# Designing a minibinder for an Amphi-Trp domain-containing protein

Target, an Amphi-Trp domain-containing protein: MGKETRLFKSEESKKRAEVSEFLRQIAERIEKGKIVLRQGTEELVLQIPENLILEVQVEDEDKKTKGIQHSLEIEIKWFDNDGPSGSLELG

Starting binder: QEPTEYILSILIEPDPDNGNLPLAVAAAPVASEEDLLRIGRAFPGSPSLRRIYRRWRRRWRRRNRQ

The predicted pose of the binder on its target:
Amino acid sequence: MGKETRLFKSEESKKRAEVSEFLRQIAERIEKGKIVLRQGTEELVLQIPENLILEVQVEDEDKKTKGIQHSLEIEIKWFDNDGPSGSLELG
Amino acid sequence: QEPTEYILSILIEPDPDNGNLPLAVAAAPVASEEDLLRIGRAFPGSPSLRRIYRRWRRRWRRRNRQ
């Protein structure tokens, strides 16, 4: 199945401290401008521009006998043309 | 042609039964709804990953309803 879709996906059960460590590492990589995501032989490189859209969402869902499922989503997104501005207005 | 949008999503869902936290991470470049449909076929199985995918679809549609 050849394709042009580059997708990283991963899910693991983590302890709170492990989630905290992961987020710290993500924050460091955002600050440095680059995140490399690996799983097995797959790799996705994210070049992080200076300007991002950050969305944060918290939801609660009634899972009936399991109780309320809480979720926190942190999302960043950007377009691939967010490099240096080439527009000069003053000279 | 729409510019490519890169998305990184991190979803944390506490499991009330065992104290562990599913941590789901997904990232992709998306240039069209066709890309999202193709990505959706690659997201089978996990409820948390499917939730990320559904949110990507919803936000894409919201942006393009104008």
């Amino acid at each position: 199945m050849g394709k042009e879709t580059r997708l990283f996906k991963s899910e693991e059960s983590k302890k709170r401290a492990e989630v905290s460590e992961f987020l710290r590492q993500i924050a460091e990589r955002i600050e440095k401008g680059k995140i490399v995501l690996r799983q097995g032989t797959e790799e996705l490189v994210l070049q992080i521009p200076e300007n991002l859209i950050l969305e944060v969402q918290v939801e609660d869902e009634d899972k009936k006998t399991k109780g309320i499922q809480h979720s926190l989503e942190i999302e960043i997104k950007w377009f691939d043309n967010d490099g240096p501005s080439g527009s000069l207005e003053l000279g | 042609q729409e510019p490519t949008e890169y998305i990184l999503s991190i979803l944390i869902e506490p499991d009330p039964d065992n104290g562990n936290l599913p941590l789901a991470v997904a990232a992709a470049p998306v240039a069209s709804e066709e890309d999202l449909l193709r990505i959706g076929r690659a997201f089978p199985g996990s409820p948390s990953l499917r939730r990320i995918y559904r949110r990507w679809r919803r936000r894409w549609r919201r942006r393009n309803r104008q």

Every structure and change in binding described here is predicted, not measured.

## The binder's strands and neighboring loops

Step 1 makes L23→F, P29→I, F43→N and R59→I in the starting binder, our first incumbent (the best design so far). Binder L23 pairs backbones with target E12, P29 touches target R6, F43 covers target L7 and K9, and R59 forms salt bridges with target E55, E73 and E75. This fourfold substitution greatly weakens predicted binding. Backbone bonds to target E12 and K14 disappear along with those bridges, and either loss could be responsible.

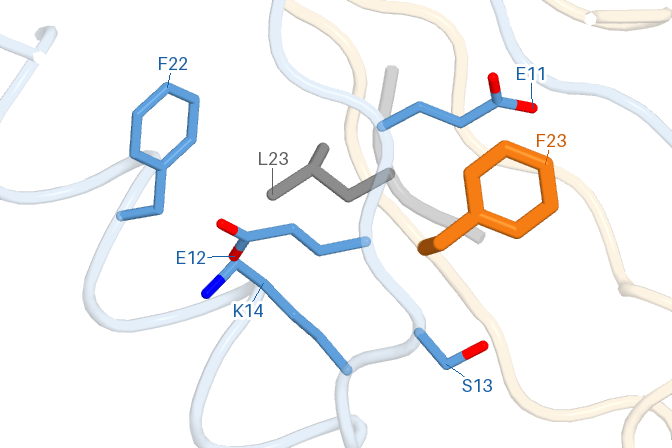
L23→F near target E12, K14 and F22, with the old side chain gray, the new one orange and target residues blue. The close-ups each come from a single predicted structure, whose polar contacts are dashed; the text goes by what most predictions agree on, which may be fewer bonds.

Step 2 tries L23→E and A27→L. The leucine contacts target K14 and F22; the alanine pairs with target F8. Together they give a severely compromised predicted affinity. No reliable complex emerges, so a charge beside target F22 and crowding at binder position 27 are only possible causes.

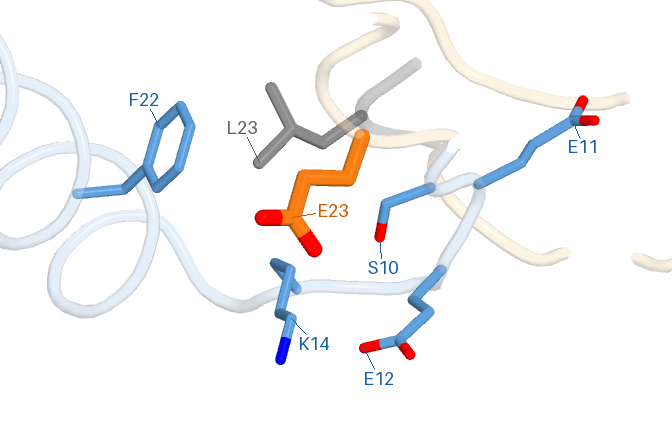
L23→E near target E12, K14 and F22.

Step 3 combines L11→F, which replaces a contact with target E73, and A27→S, opposite target F8. The variant's modelled grip is looser. Phenylalanine additionally reaches target S71 and serine keeps the backbone bond, so the contacts offer no clear explanation.

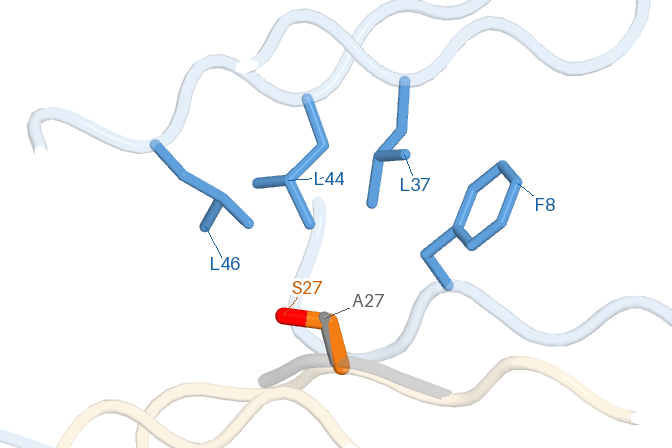
A27→S near target F8, L37, L44 and L46.

Step 4 makes L8→N, L21→I, A24→S and A27→L. The old residues touch, respectively, target L46 and I76, R16 and V19, E11, and F8. This set sharply weakens predicted binding. The binder cannot be placed with confidence; polar asparagine among hydrophobic neighbors is one suspect, and the bulk of binder L27 another.

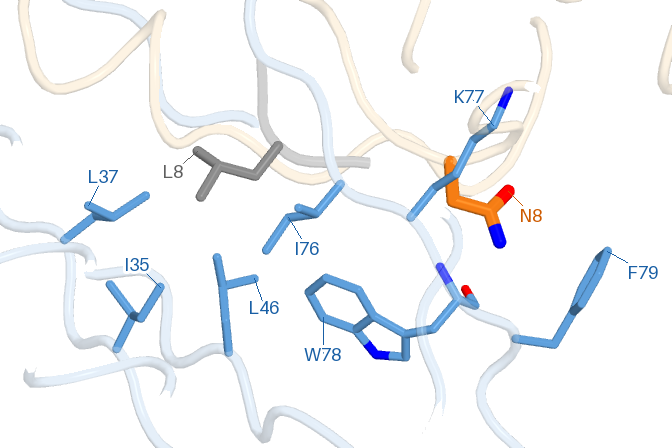
L8→N, laid onto the incumbent's pose, near target L46 and I76.

Step 5 introduces P3→Y, N20→T, L21→R and F43→L, replacing residues that meet target F79, S13, R16 and V19, and L7 and K9, respectively. Computed affinity is roughly conserved, and the incumbent stays. Tyrosine adds target G83 and P84, threonine grazes target S13, arginine retains only the backbone bond to target K14, and leucine keeps both partners. Preserved strand pairing may explain the tolerance.

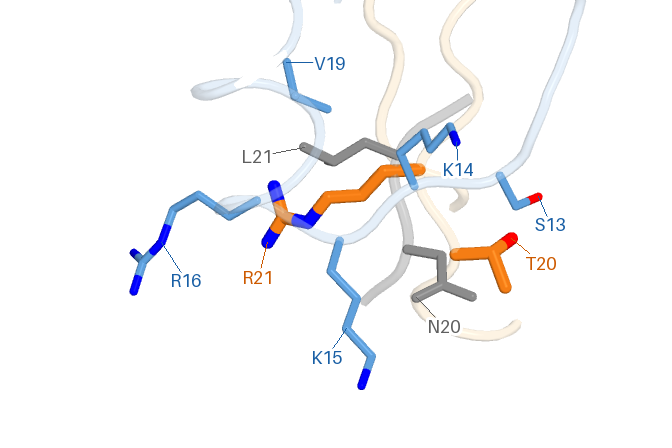
L21→R and N20→T near target S13, K14, R16 and V19.

Step 6 tests P3→E and A24→S, where the old residues rest on target F79 and E11. The predicted grip is hardly tighter or looser, and neither is kept. Glutamate hydrogen-bonds to target N81, while binder S48 loses its bond to target E11; small gains and losses may cancel.

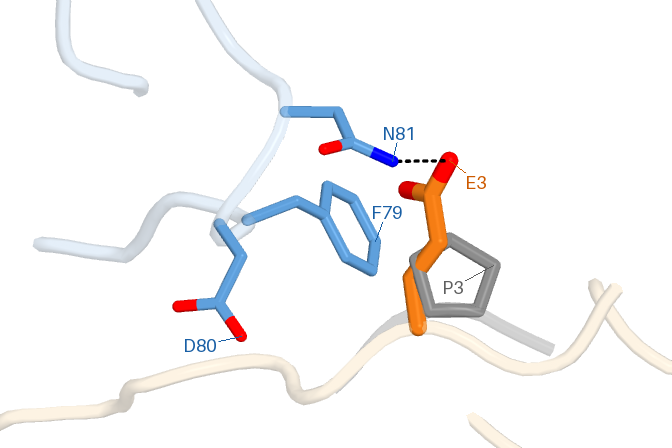
P3→E near target F79, D80 and N81.

## Along the first strand

Step 7 makes E5→D, A26→F, R38→F and I39→Q. Binder E5 lies against target K77 and F79, and I39 against target T5 and L7; the other two only skim the target. The combined change greatly weakens predicted binding. No dependable pose is found, leaving the cause open.

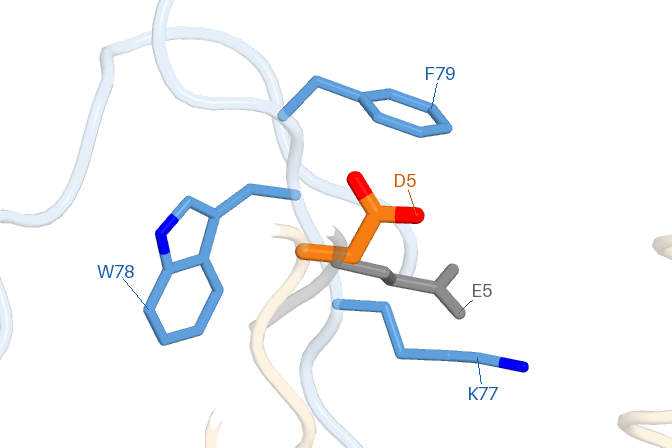
E5→D near target K77, W78 and F79.

Step 8 brings Y6→R and P22→K. The tyrosine pairs backbones with target W78 and touches target D80, while the proline brushes target E11 through S13. Introduced together, they give improved predicted affinity, and the variant becomes the incumbent. Arginine keeps the old contacts and adds a salt bridge to target D80; lysine settles against target E11. Positive charges facing acidic residues probably help, though neither substitution is tested alone.

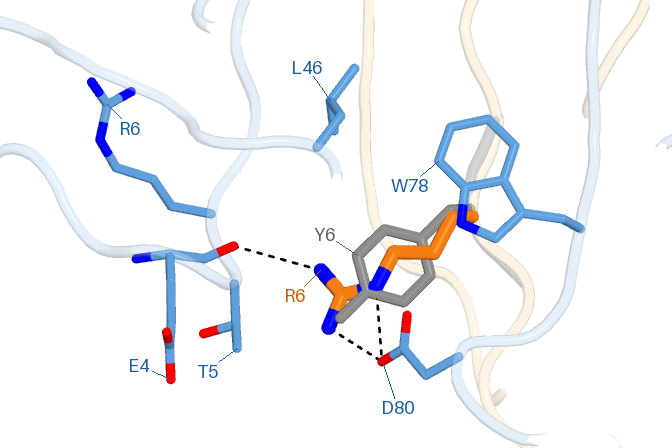
Y6→R near target W78 and D80.

Step 9 tries I10→E and F43→Y. The isoleucine nestles among target F22, L23 and I26, and the phenylalanine covers target L7 and K9. The modelled grip is far looser. No credible pose results, plausibly because burying a carboxylate strips away its water without supplying a partner.

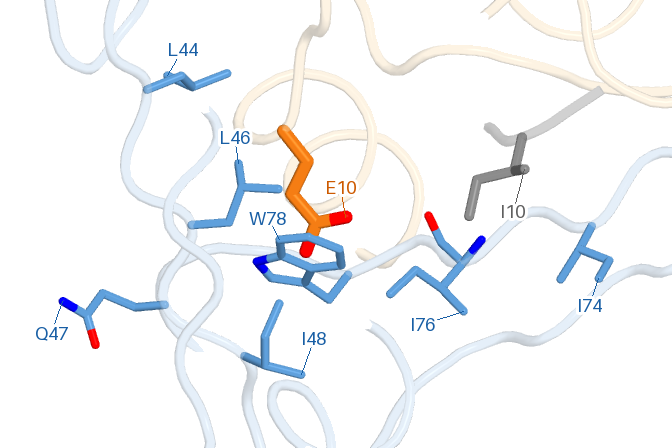
I10→E, laid onto the incumbent's pose, with target I74 and I76.

Step 10 makes E2→P, I7→V, V30→I and L36→I. Only binder I7 has a steady partner, target E75. This mostly conservative set strengthens predicted binding, and all four enter the incumbent. Valine touches target E75 and K77, binder E13 and R51 gain hydrogen bonds to target S71, and binder S48 gains one to target E11. Subtle repacking of the binder may contribute, but no single substitution can be credited.

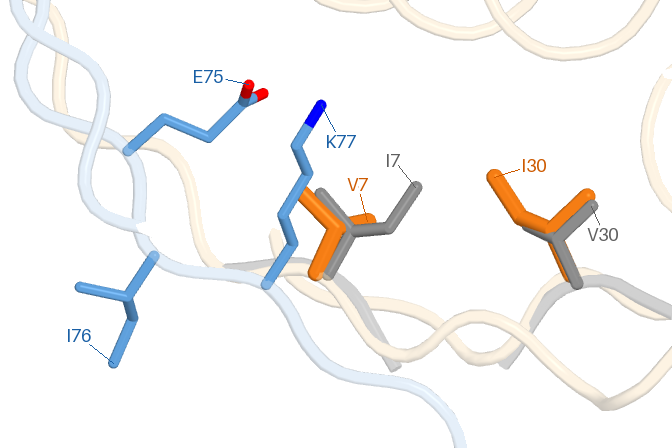
I7→V and V30→I, with target E75, I76 and K77.

## The second strand and the helices

Step 11 combines A24→I, A28→P, A42→N and R59→S. Binder A28 touches target L7, R59 bridges to target E75, and the other alanines make only glancing contact. Expected affinity is badly compromised. Proline scarcely reaches target L7, and serine trades the salt bridge for a hydrogen bond to target K77. The lost charge pair or proline's poor fit in a strand could be to blame.

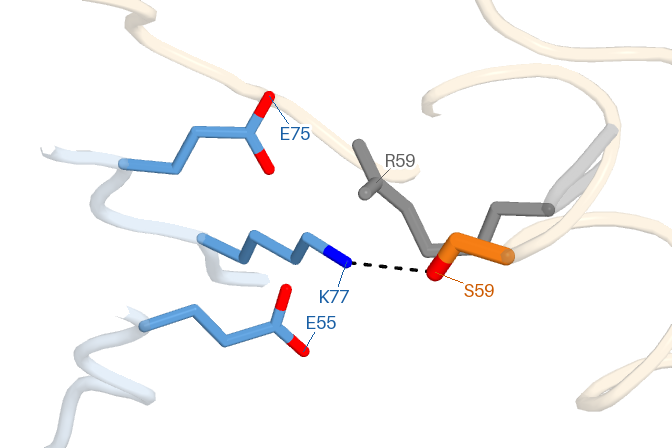
R59→S near target E55, E75 and K77.

Step 12 makes N18→D, A26→T, A28→F and R38→K. In order, the originals bond to target S13, graze target F8 and K9, touch target L7 and touch target T5. The variant's computed grip is much looser. The first three positions keep their partners, but lysine leaves target T5 and binder E13 loses its bonds to target Q69 and S71. Added bulk may shift the strands.

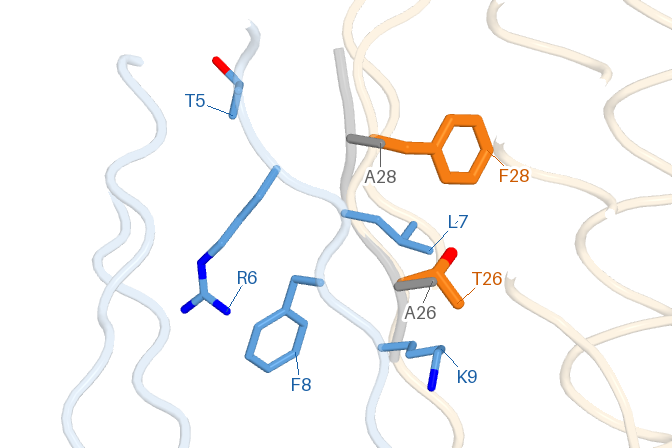
A28→F and A26→T near target L7, F8 and K9.

## The hydrophobic face and its rim

Step 13 introduces I12→W, E13→Q, V25→L and I39→H. The originals contact, respectively, target V19, Q69 and S71, F8 and F22, and T5 and L7. The fourfold change greatly weakens predicted binding. Tryptophan reaches target L23, L72 and I74, but binder I10 loses target F22 and glutamine lacks the glutamate's hydrogen bonds. The core may be overfilled.

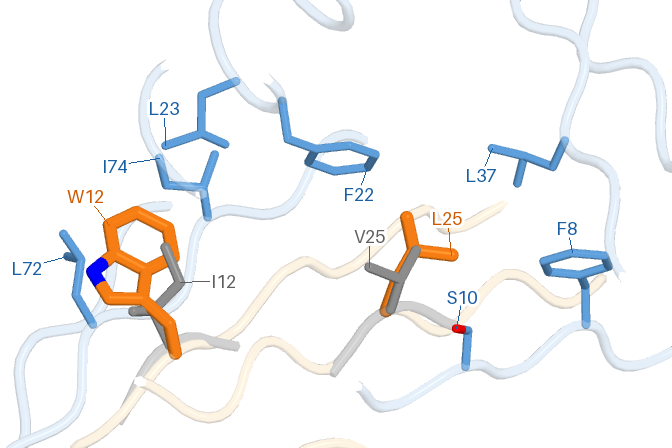
I12→W and V25→L near target F8, F22, L23 and I74.

Step 14 pairs I10→R with I12→V, replacing isoleucines that face the target helix at V19, F22, L23 and I26. Predicted affinity is heavily compromised. No trustworthy complex forms. Both charges have now accompanied large losses at binder position 10, suggesting that it needs a nonpolar side chain.

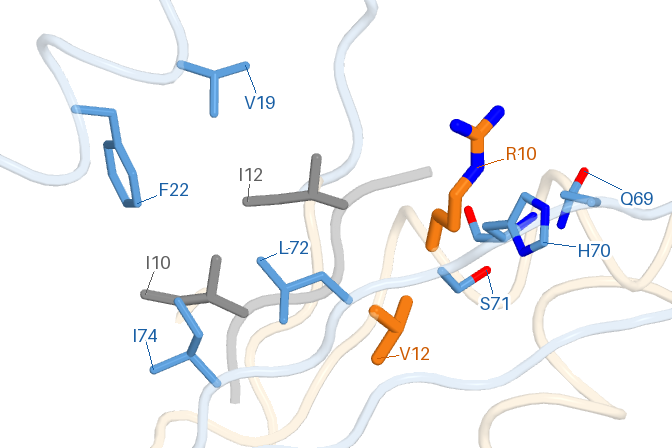
I10→R and I12→V, laid onto the incumbent's pose, near target V19 and F22.

Step 15 makes L8→Y, N18→T, L21→S and A28→D, whose original partners are target L46 and I76, S13, R16 and V19, and L7, respectively. The modelled grip is far looser. Tyrosine adds target I26, I35 and L37, serine loses the leucine's side-chain contacts, and hydrogen bonds to target S71 and E75 vanish elsewhere. The tyrosine's extra neighbors may reflect crowding rather than fit.

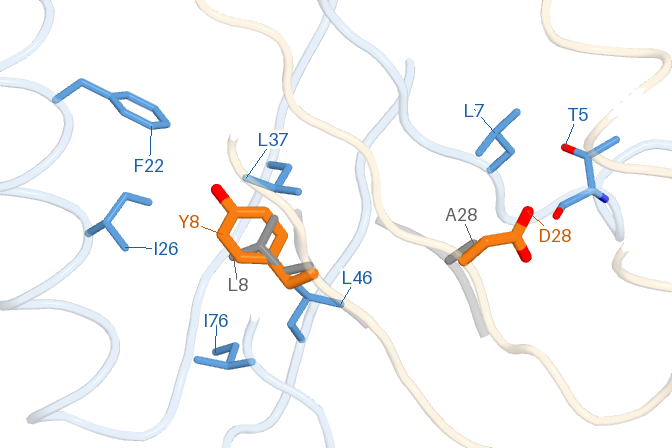
L8→Y and A28→D near target L7, I26, L37 and L46.

Step 16 tries L23→V, A28→S, S48→G and R55→Q. The first three originals meet target K14 and F22, L7, and E11; the arginine bridges to target E59 and E73. This set leaves predicted binding about as it is, and the incumbent stays. Valine loses target F22 but stays paired with target E12, serine still touches target L7, and glycine's backbone bonds to target E11. Glutamine's hydrogen bonds to target E73 and E75 may offset the lost bridges.

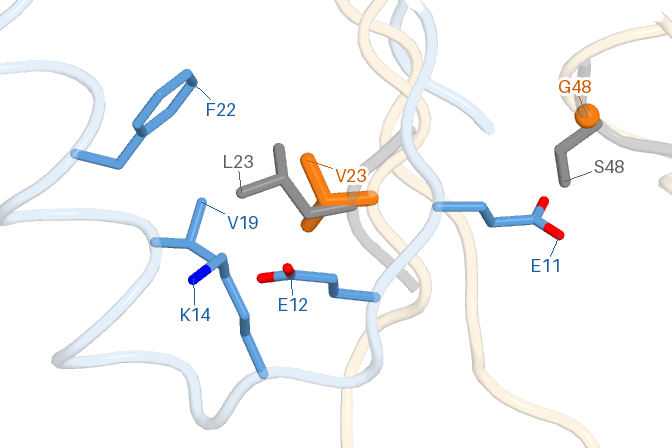
L23→V and S48→G near target E11, E12, K14 and F22.

Step 17 makes L23→Y, A31→K, R38→Y and R55→Y. The leucine contacts target K14 and F22, the alanine has no steady partner, binder R38 touches target T5, and binder R55 bridges to target E59 and E73. Computed affinity is compromised. Each tyrosine reaches additional target residues, yet those bridges go and binder I39 loses target L7, perhaps outweighing the gains.

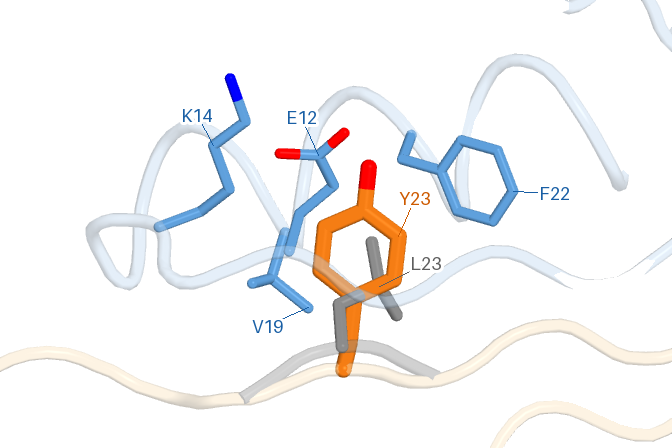
L23→Y near target E12, K14, V19 and F22.

## The whole interface

The best design is the incumbent from step 10, predicted to bind far better than the start. It carries E2→P, Y6→R, I7→V, P22→K, V30→I and L36→I.

Final binder: QPPTERVLSILIEPDPDNGNLKLAVAAAPIASEEDILRIGRAFPGSPSLRRIYRRWRRRWRRRNRQ

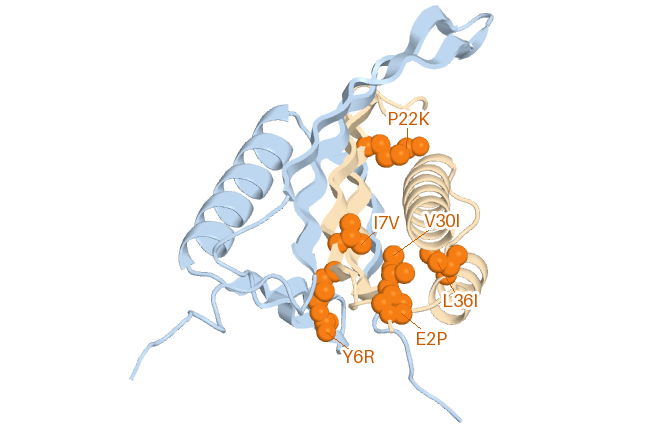
The final complex, target pale blue and binder pale orange, with side chains that differ from the start as orange spheres.

The predictions favor two binder strands that pair backbones with the target: positions 6, 8, 10 and 12 along target W78 to L72, and positions 21, 23, 25 and 27 along target K14 to F8. Medium-sized aliphatic side chains at binder 8, 10, 12, 23 and 25 suit the hydrophobic face, with alanine at 27 and a small residue at 28. Nonpolar binder residues 39 and 43 cover target L7.

Around this core, the predictions favor complementary polar groups: binder R6 at target D80, K22 at target E11, R59 at target E75, and E13 at target Q69 and S71. Binder positions 3, 20 and 21 appear more permissive.

They disfavor charge at binder position 10, bulky replacements on the hydrophobic face, and broken strand pairing. Since every step changes several residues at once, each of these positional preferences remains an inference.